The target was the immunity protein Imm1 from Thermoactinomycetaceae: MKWELCLERIDYVETLPTWERVYEVIKQMDGKKLTNFSLDPLNGEGASLLCGGGDLIDGERRYKVEYFNEEDGSGYYLINPEEPEDKEYELTIQVSDVQPAKYCVKQEDVIKAFEYFYKTGQRNPELQWEEY

The starting binder was a 121-residue nanobody: QVQLVESGGGLVQAGGSLRLSCAASGFPLRRAETGWYRQAPGKQRELVAAISKDGDLDYADFVKGRFTISRGNAKNTVYLQMNSLSVEDTAVYYCATTRTYFGSSITRTYWGQGTQVTVSS

Folding the sequences together gives this model.
Amino acid sequence: MKWELCLERIDYVETLPTWERVYEVIKQMDGKKLTNFSLDPLNGEGASLLCGGGDLIDGERRYKVEYFNEEDGSGYYLINPEEPEDKEYELTIQVSDVQPAKYCVKQEDVIKAFEYFYKTGQRNPELQWEEY
Amino acid sequence: QVQLVESGGGLVQAGGSLRLSCAASGFPLRRAETGWYRQAPGKQRELVAAISKDGDLDYADFVKGRFTISRGNAKNTVYLQMNSLSVEDTAVYYCATTRTYFGSSITRTYWGQGTQVTVSS
């Protein structure tokens, strides 16, 4: 799969990143210096996968992940099914805002989602996703 | 890569017309809000017209019905038809498209290089 890596804003784009580079970016997300990135299809066909946040919440980093099909406009959020429906966390995705806890996933699930997407261009079927 | 290329600018006499085009590659414009902006020498860049992904139109007050924005989805191009031009319309005209994600928490704005419009009296 051929990707572009976009960091924070579109003014920083890397063409054909390695998986190791993507992994490094996930590790750098902190809800402060780096609050979002995406893998976008190099030719504009297929889907994008986006990650926002990285804020520390109770000692653990939390993220929001969005799969967006550039061809048909359908979209999905990655779900943390262990979180209660009525809880919210504050994540910084360019700006700080309140997010339902079910969309605030842990780093290990971000890595699983992005590694599968990097290889296949698809949502990781072992994870839970909600269409919006 | 998302790229926007403007064309259709040039020199025109006051009262004349021009049609600007903004051709996009790497992203379908039907999925984004796209607008035309202009910047005259020594002035700030200002919105001229915008078209939303749903086709809703927005025009700056100074347009006063003289300009029309439209989108050709088959050609992935947004147009600005400019009629009744005056010297005050002289500027570089830019198109920009804005993609949003995470329910608008992320906005990504892509700009073209601009096309010069010069209106002579």

The site lay across several strands of Imm1 and the loops beside them. It mixed hydrophobic side chains, including Leu50, Phe68 and Ile93, with acidic ones such as Asp40, Glu66 and Glu70. The nanobody met this surface mostly through CDR3, from Arg99 to Tyr110, with smaller contacts from CDR1 and the N-terminus. Residues are numbered sequentially along each chain, not by an antibody scheme.

Every effect described here came from comparing predicted interfaces, so structures and outcomes alike were computed rather than measured. Each mutant was compared with the parent sequence, meaning the best design up to that point.

## Mutant 1: Tyr101→Gln

With Tyr101→Gln in CDR3, computed binding went down. The tyrosine had rested against Leu50, Glu66 and Phe68 on the target's strands, whereas the glutamine could not be placed with confidence. A flexible, polar amide was probably a poor substitute for a broad ring on this partly hydrophobic patch. Tyr101 stayed.

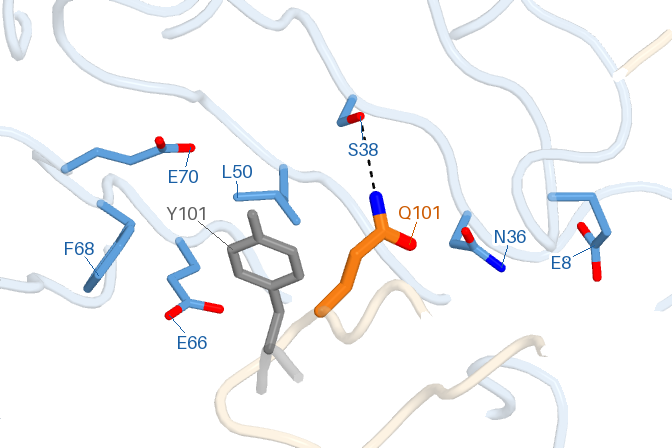
Tyr101→Gln near target Leu50, Glu66 and Phe68, with the old side chain in gray, the new one in orange and target residues in blue. The close-ups each come from a single predicted structure, whose polar contacts are dashed; the text goes by what most predictions agree on, which may be fewer bonds.

## Mutant 2: Arg31→Phe

Arg31→Phe in CDR1 gave a predicted gain. Arginine had packed only against target Gly73, while phenylalanine reached Phe68 and Asp72 as well. Although this part of the target was acidic, the arginine had formed no salt bridge there, and a ring able to meet Phe68 seemed to use the position better. This mutant became the parent sequence.

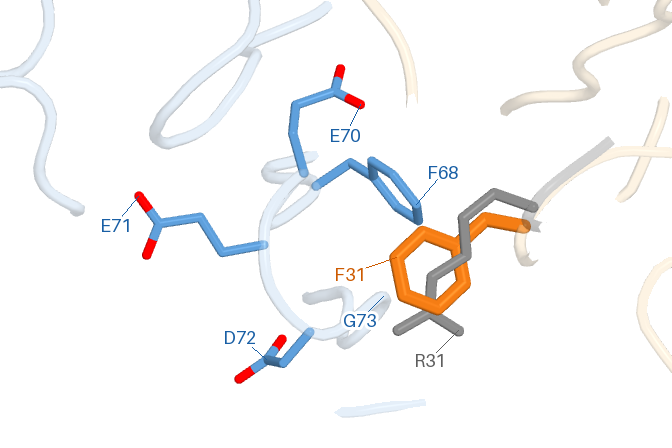
Arg31→Phe beside target Phe68, Asp72 and Gly73.

## Mutant 3: Tyr110→Val

Tyr110→Val, at the end of CDR3, was predicted to be harmful. Both side chains touched target Ile10, but the binder's nearby Arg108 lost its salt bridge with target Asp40 and gained a hydrogen bond to Asn36. The larger tyrosine may have helped hold that arginine in place, so the cost could have been indirect. The change was dropped.

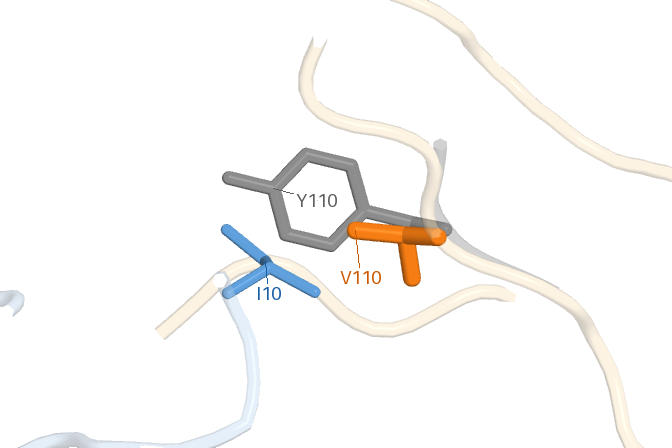
Tyr110→Val next to target Ile10.

## Mutant 4: Phe31→Lys

Predicted binding was sharply reduced by Phe31→Lys. The ring that had lain against target Phe68, Asp72 and Gly73 was gone, and the lysine's position was uncertain. With both arginine and lysine ranking below phenylalanine, packing appeared to matter more here than a positive charge near the acidic loop. The parent sequence kept Phe31.

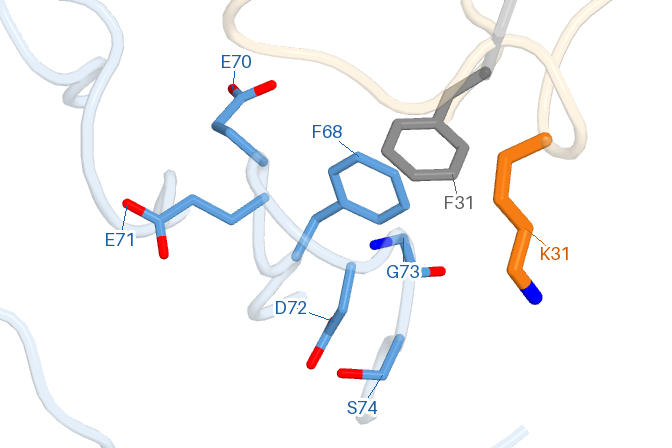
Phe31→Lys with target Phe68 and the stretch from Glu70 to Ser74.

## Mutant 5: Arg99→Lys

Arg99→Lys in CDR3 left predicted binding essentially unchanged. Lysine preserved the salt bridge to target Glu70, and the binder's Tyr101 picked up a hydrogen bond to the same glutamate. Either long, positively charged side chain seemed able to serve here. With no clear advantage from the swap, Arg99 was retained.

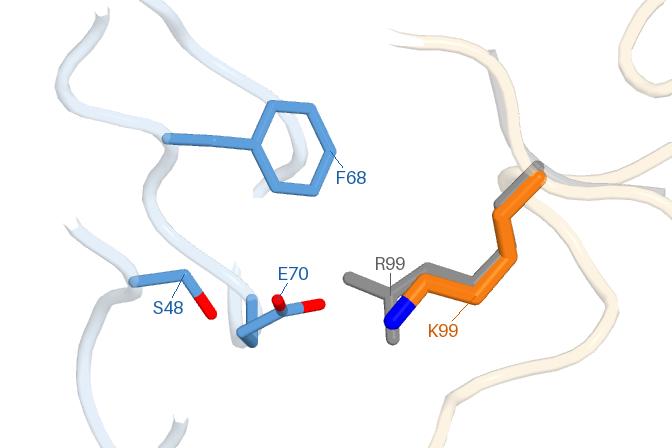
Arg99→Lys near target Ser48, Phe68 and Glu70.

## Mutant 6: Tyr101→Ile

Tyr101→Ile produced a large predicted loss and was not kept. No reliable arrangement emerged for isoleucine where tyrosine had covered target Leu50, Glu66 and Phe68. Hydrophobicity alone was apparently not enough, perhaps because a short, branched side chain lacks the reach and flat face of a ring.

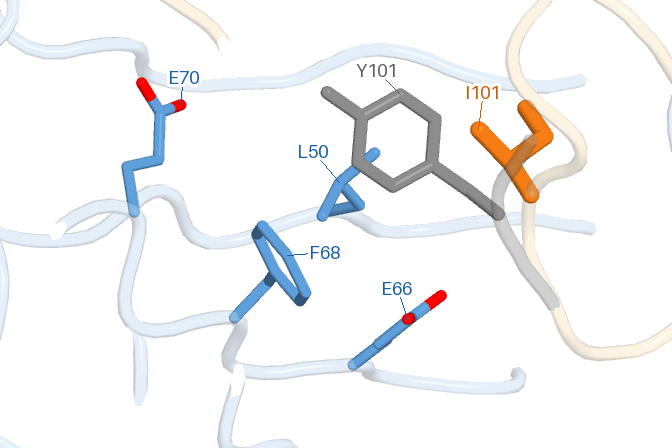
Tyr101→Ile among target Leu50, Glu66, Phe68 and Glu70.

## Mutant 7: Arg99→Asn

Arg99→Asn was expected to reduce affinity. Arginine had paired with target Glu70, but the asparagine's contacts could not be assigned with confidence. Being shorter and neutral, it could not form the salt bridge that arginine and lysine shared, which likely explained the decline. The parent sequence stood.

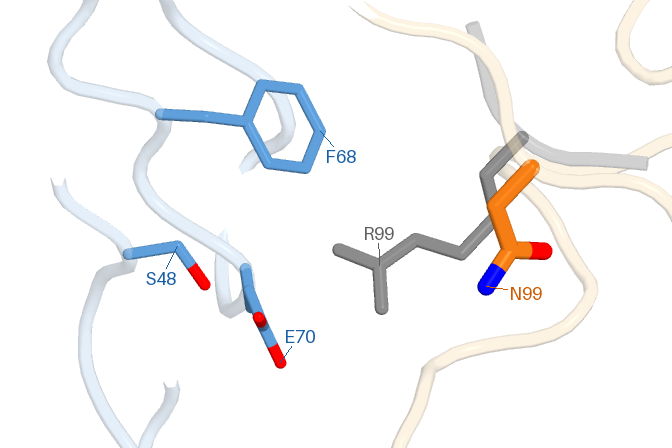
Arg99→Asn alongside target Ser48, Phe68 and Glu70.

## Mutant 8: Phe102→Ser

Computed binding fell steeply with Phe102→Ser. This CDR3 phenylalanine had nestled against target Leu50, Cys51, Gly52, Lys64, Val65, Glu66 and Ile93, while its backbone formed a hydrogen bond with Glu66. The serine had no dependable modelled position. Having no side chain, target Gly52 plausibly left a hollow that a ring could fill and a small polar group could not. Phe102 remained.

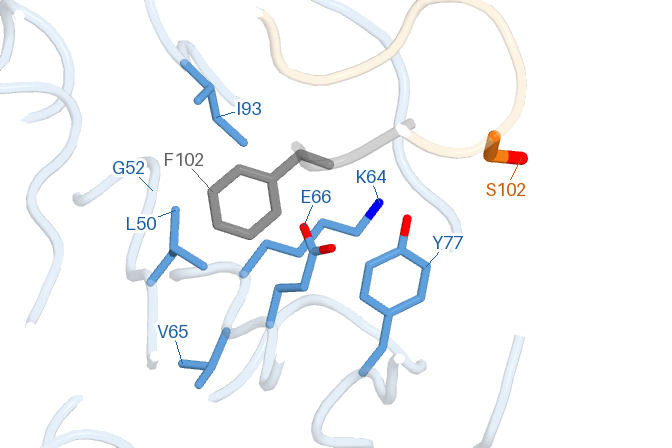
Phe102→Ser, laid onto the parent's pose, with target Leu50, Gly52, Lys64, Glu66 and Ile93.

## Mutant 9: Ile106→Leu

Ile106→Leu in CDR3 brought a large predicted gain. Isoleucine had contacted target Asn36, Ile93 and Gln94, and leucine kept only Asn36 and Gln94. Its neighbours, however, formed new hydrogen bonds, from Ser105 to target Gln99 and from the Thr107 backbone to target Gln94.

Leucine branches one carbon farther from the backbone than isoleucine does, which may have let this stretch of CDR3 settle more comfortably against the target. Leu106 joined Phe31 in the parent sequence.

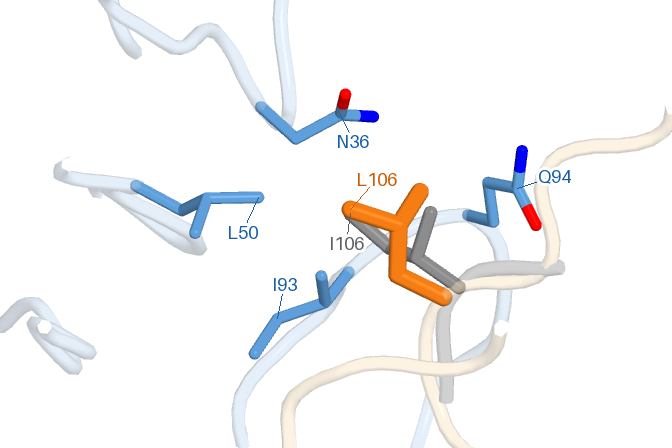
Ile106→Leu amid target Asn36, Leu50, Ile93 and Gln94.

## Mutant 10: Arg99→Gly

Arg99→Gly was predicted to be very harmful. In the current parent, arginine both paired with target Glu70 and leaned on Phe68, while the glycine could not be located reliably. Removing the side chain took away the means for both interactions and may also have loosened the base of CDR3. The change was set aside.

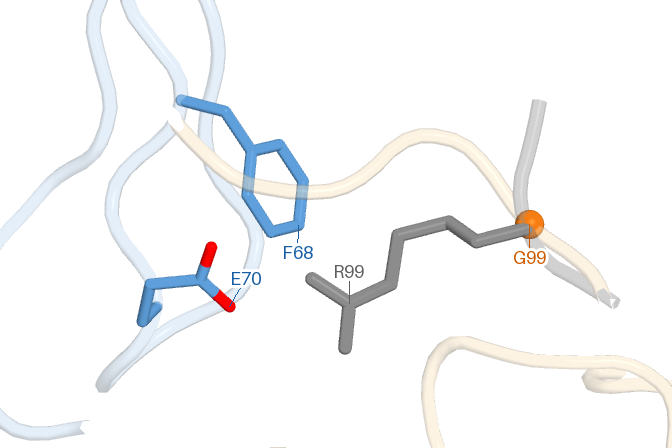
Arg99→Gly, superimposed on the parent's pose, with target Phe68 and Glu70.

## Mutant 11: Tyr101→Phe

Tyr101→Phe was predicted to be harmless, ranking about level with the parent sequence. Phenylalanine covered the same target residues, Leu50, Glu66 and Phe68, although the binder's Arg99 lost its contact with Phe68. This suggested that the ring did most of the work and the hydroxyl was dispensable. Tyr101 was carried forward, since the swap offered no clear gain.

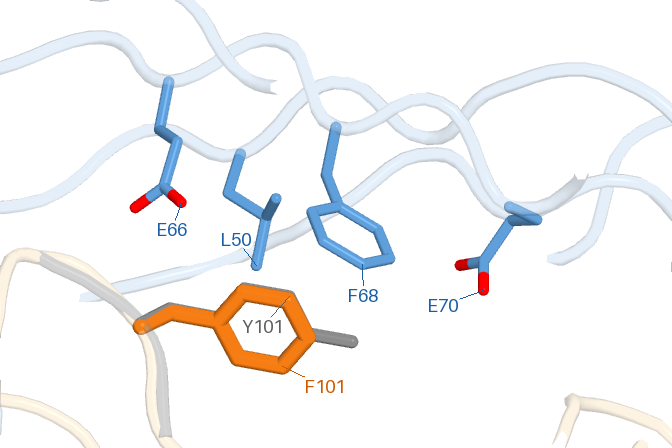
Tyr101→Phe beside target Leu50, Glu66 and Phe68.

## Mutant 12: Leu106→Gly

After Leu106→Gly, computed binding went down sharply. Leucine had sat against target Asn36 and Gln94, whereas glycine only grazed Ile93 and Gln94. The effects spread along CDR3, with Arg99 losing target Phe68 and Tyr101 losing both Glu66 and Phe68. Leu106 therefore seemed to brace the loop as well as make its own contacts, and it was kept.

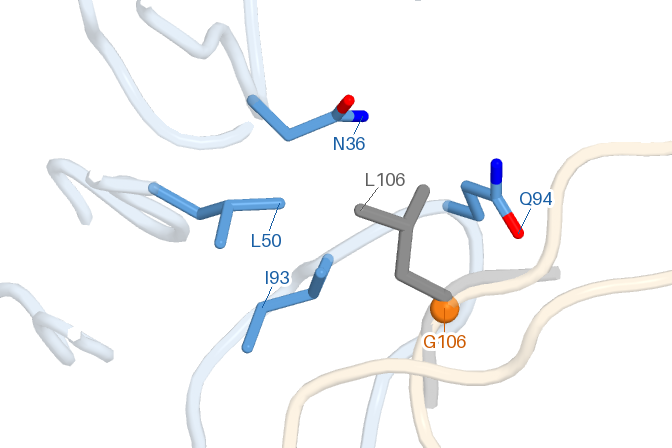
Leu106→Gly near target Asn36, Ile93 and Gln94.

## Mutant 13: Tyr101→Gly

Tyr101→Gly was expected to reduce affinity greatly. Glycine offered no side chain to lay over target Leu50, Glu66 and Phe68, and its placement was uncertain. Lost packing and a more flexible backbone could both have contributed. The parent sequence did not change.

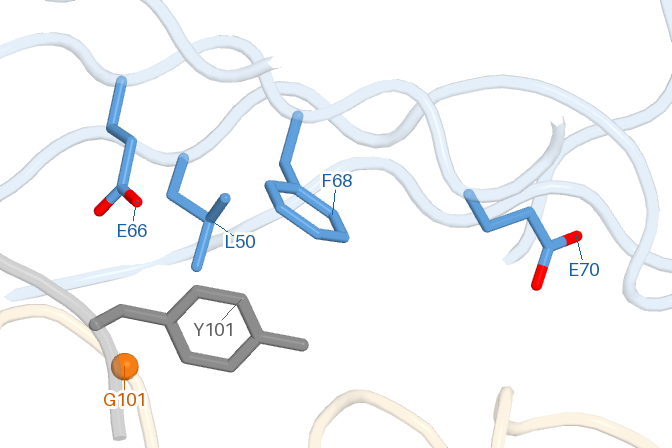
Tyr101→Gly with target Leu50, Glu66, Phe68 and Glu70.

## Mutant 14: Tyr101→Arg

A large predicted loss followed Tyr101→Arg. The arginine still touched target Leu50 and Glu66, adding a salt bridge to Glu66 and a hydrogen bond to Ser48, and the binder's Leu106 gained contacts with target Leu50 and Ile93. But position 101 no longer met Phe68, Phe31 lost a contact with target Glu71, and Arg108 lost its salt bridge to target Asp40. The new interactions apparently could not make up for the missing ring and the disturbance around it, so tyrosine stayed.

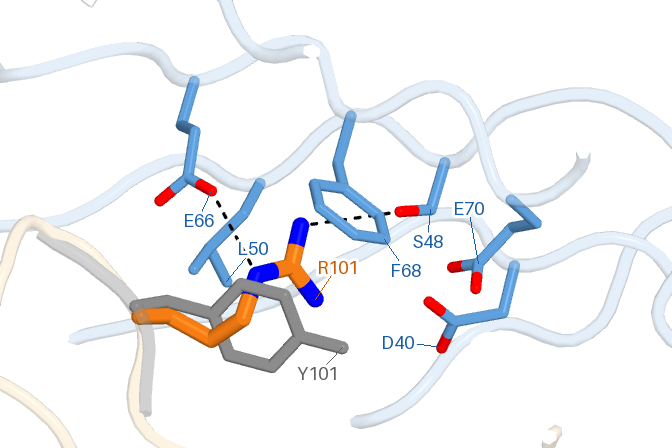
Tyr101→Arg among target Asp40, Ser48, Leu50, Glu66 and Phe68.

## Mutant 15: Pro28→Thr

Predicted binding was improved by Pro28→Thr in CDR1. Proline had only brushed target Glu70. Threonine hydrogen-bonded to that residue through its own backbone and also bonded to the glutamate's backbone. Unlike proline, threonine has a backbone NH and a hydroxyl to donate, which probably explained the gain. Target Glu71 lost both a backbone hydrogen bond from the binder's Arg30 and its contact with Phe31, but the trade was favorable and Thr28 was kept.

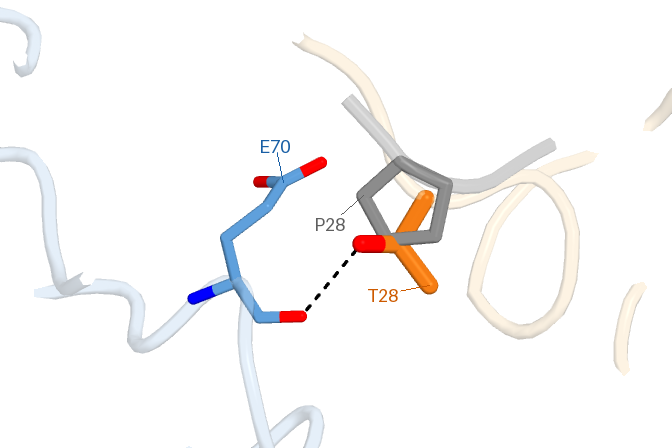
Pro28→Thr next to target Glu70.

## The resulting design

The best design carried Pro28→Thr + Arg31→Phe + Ile106→Leu. Its predicted binding was far better than that of the start, and its interface was modelled with confidence.

Its sequence was: QVQLVESGGGLVQAGGSLRLSCAASGFTLRFAETGWYRQAPGKQRELVAAISKDGDLDYADFVKGRFTISRGNAKNTVYLQMNSLSVEDTAVYYCATTRTYFGSSLTRTYWGQGTQVTVSS

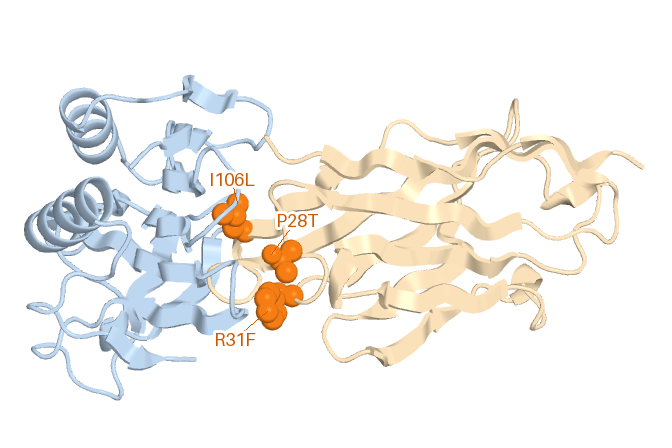
The whole final complex, with Imm1 in pale blue, the nanobody in pale orange and the side chains that differ from the start as orange spheres.

## What the predictions favored

The predictions favored an aromatic pair at the center of CDR3. Position 101 needed tyrosine or phenylalanine over target Leu50, Glu66 and Phe68, while Phe102 covered the area around Gly52. Position 99 called for arginine or lysine to pair with target Glu70. At 106, leucine did much better than isoleucine, and tyrosine beat valine at 110, possibly by supporting the bridge between Arg108 and target Asp40. In CDR1, the preferred residues were a hydrogen-bonding threonine at 28 and a phenylalanine at 31.

The changes to avoid were non-aromatic residues at 101, serine at 102, short neutral residues at 99 and glycine at 106. Positive charge at 31 or 101 also fared poorly, despite the acidic residues nearby. In these models, Imm1 favored rings against Leu50 and Phe68, with positive side chains placed where they could pair with Glu70 and Asp40 without displacing those rings.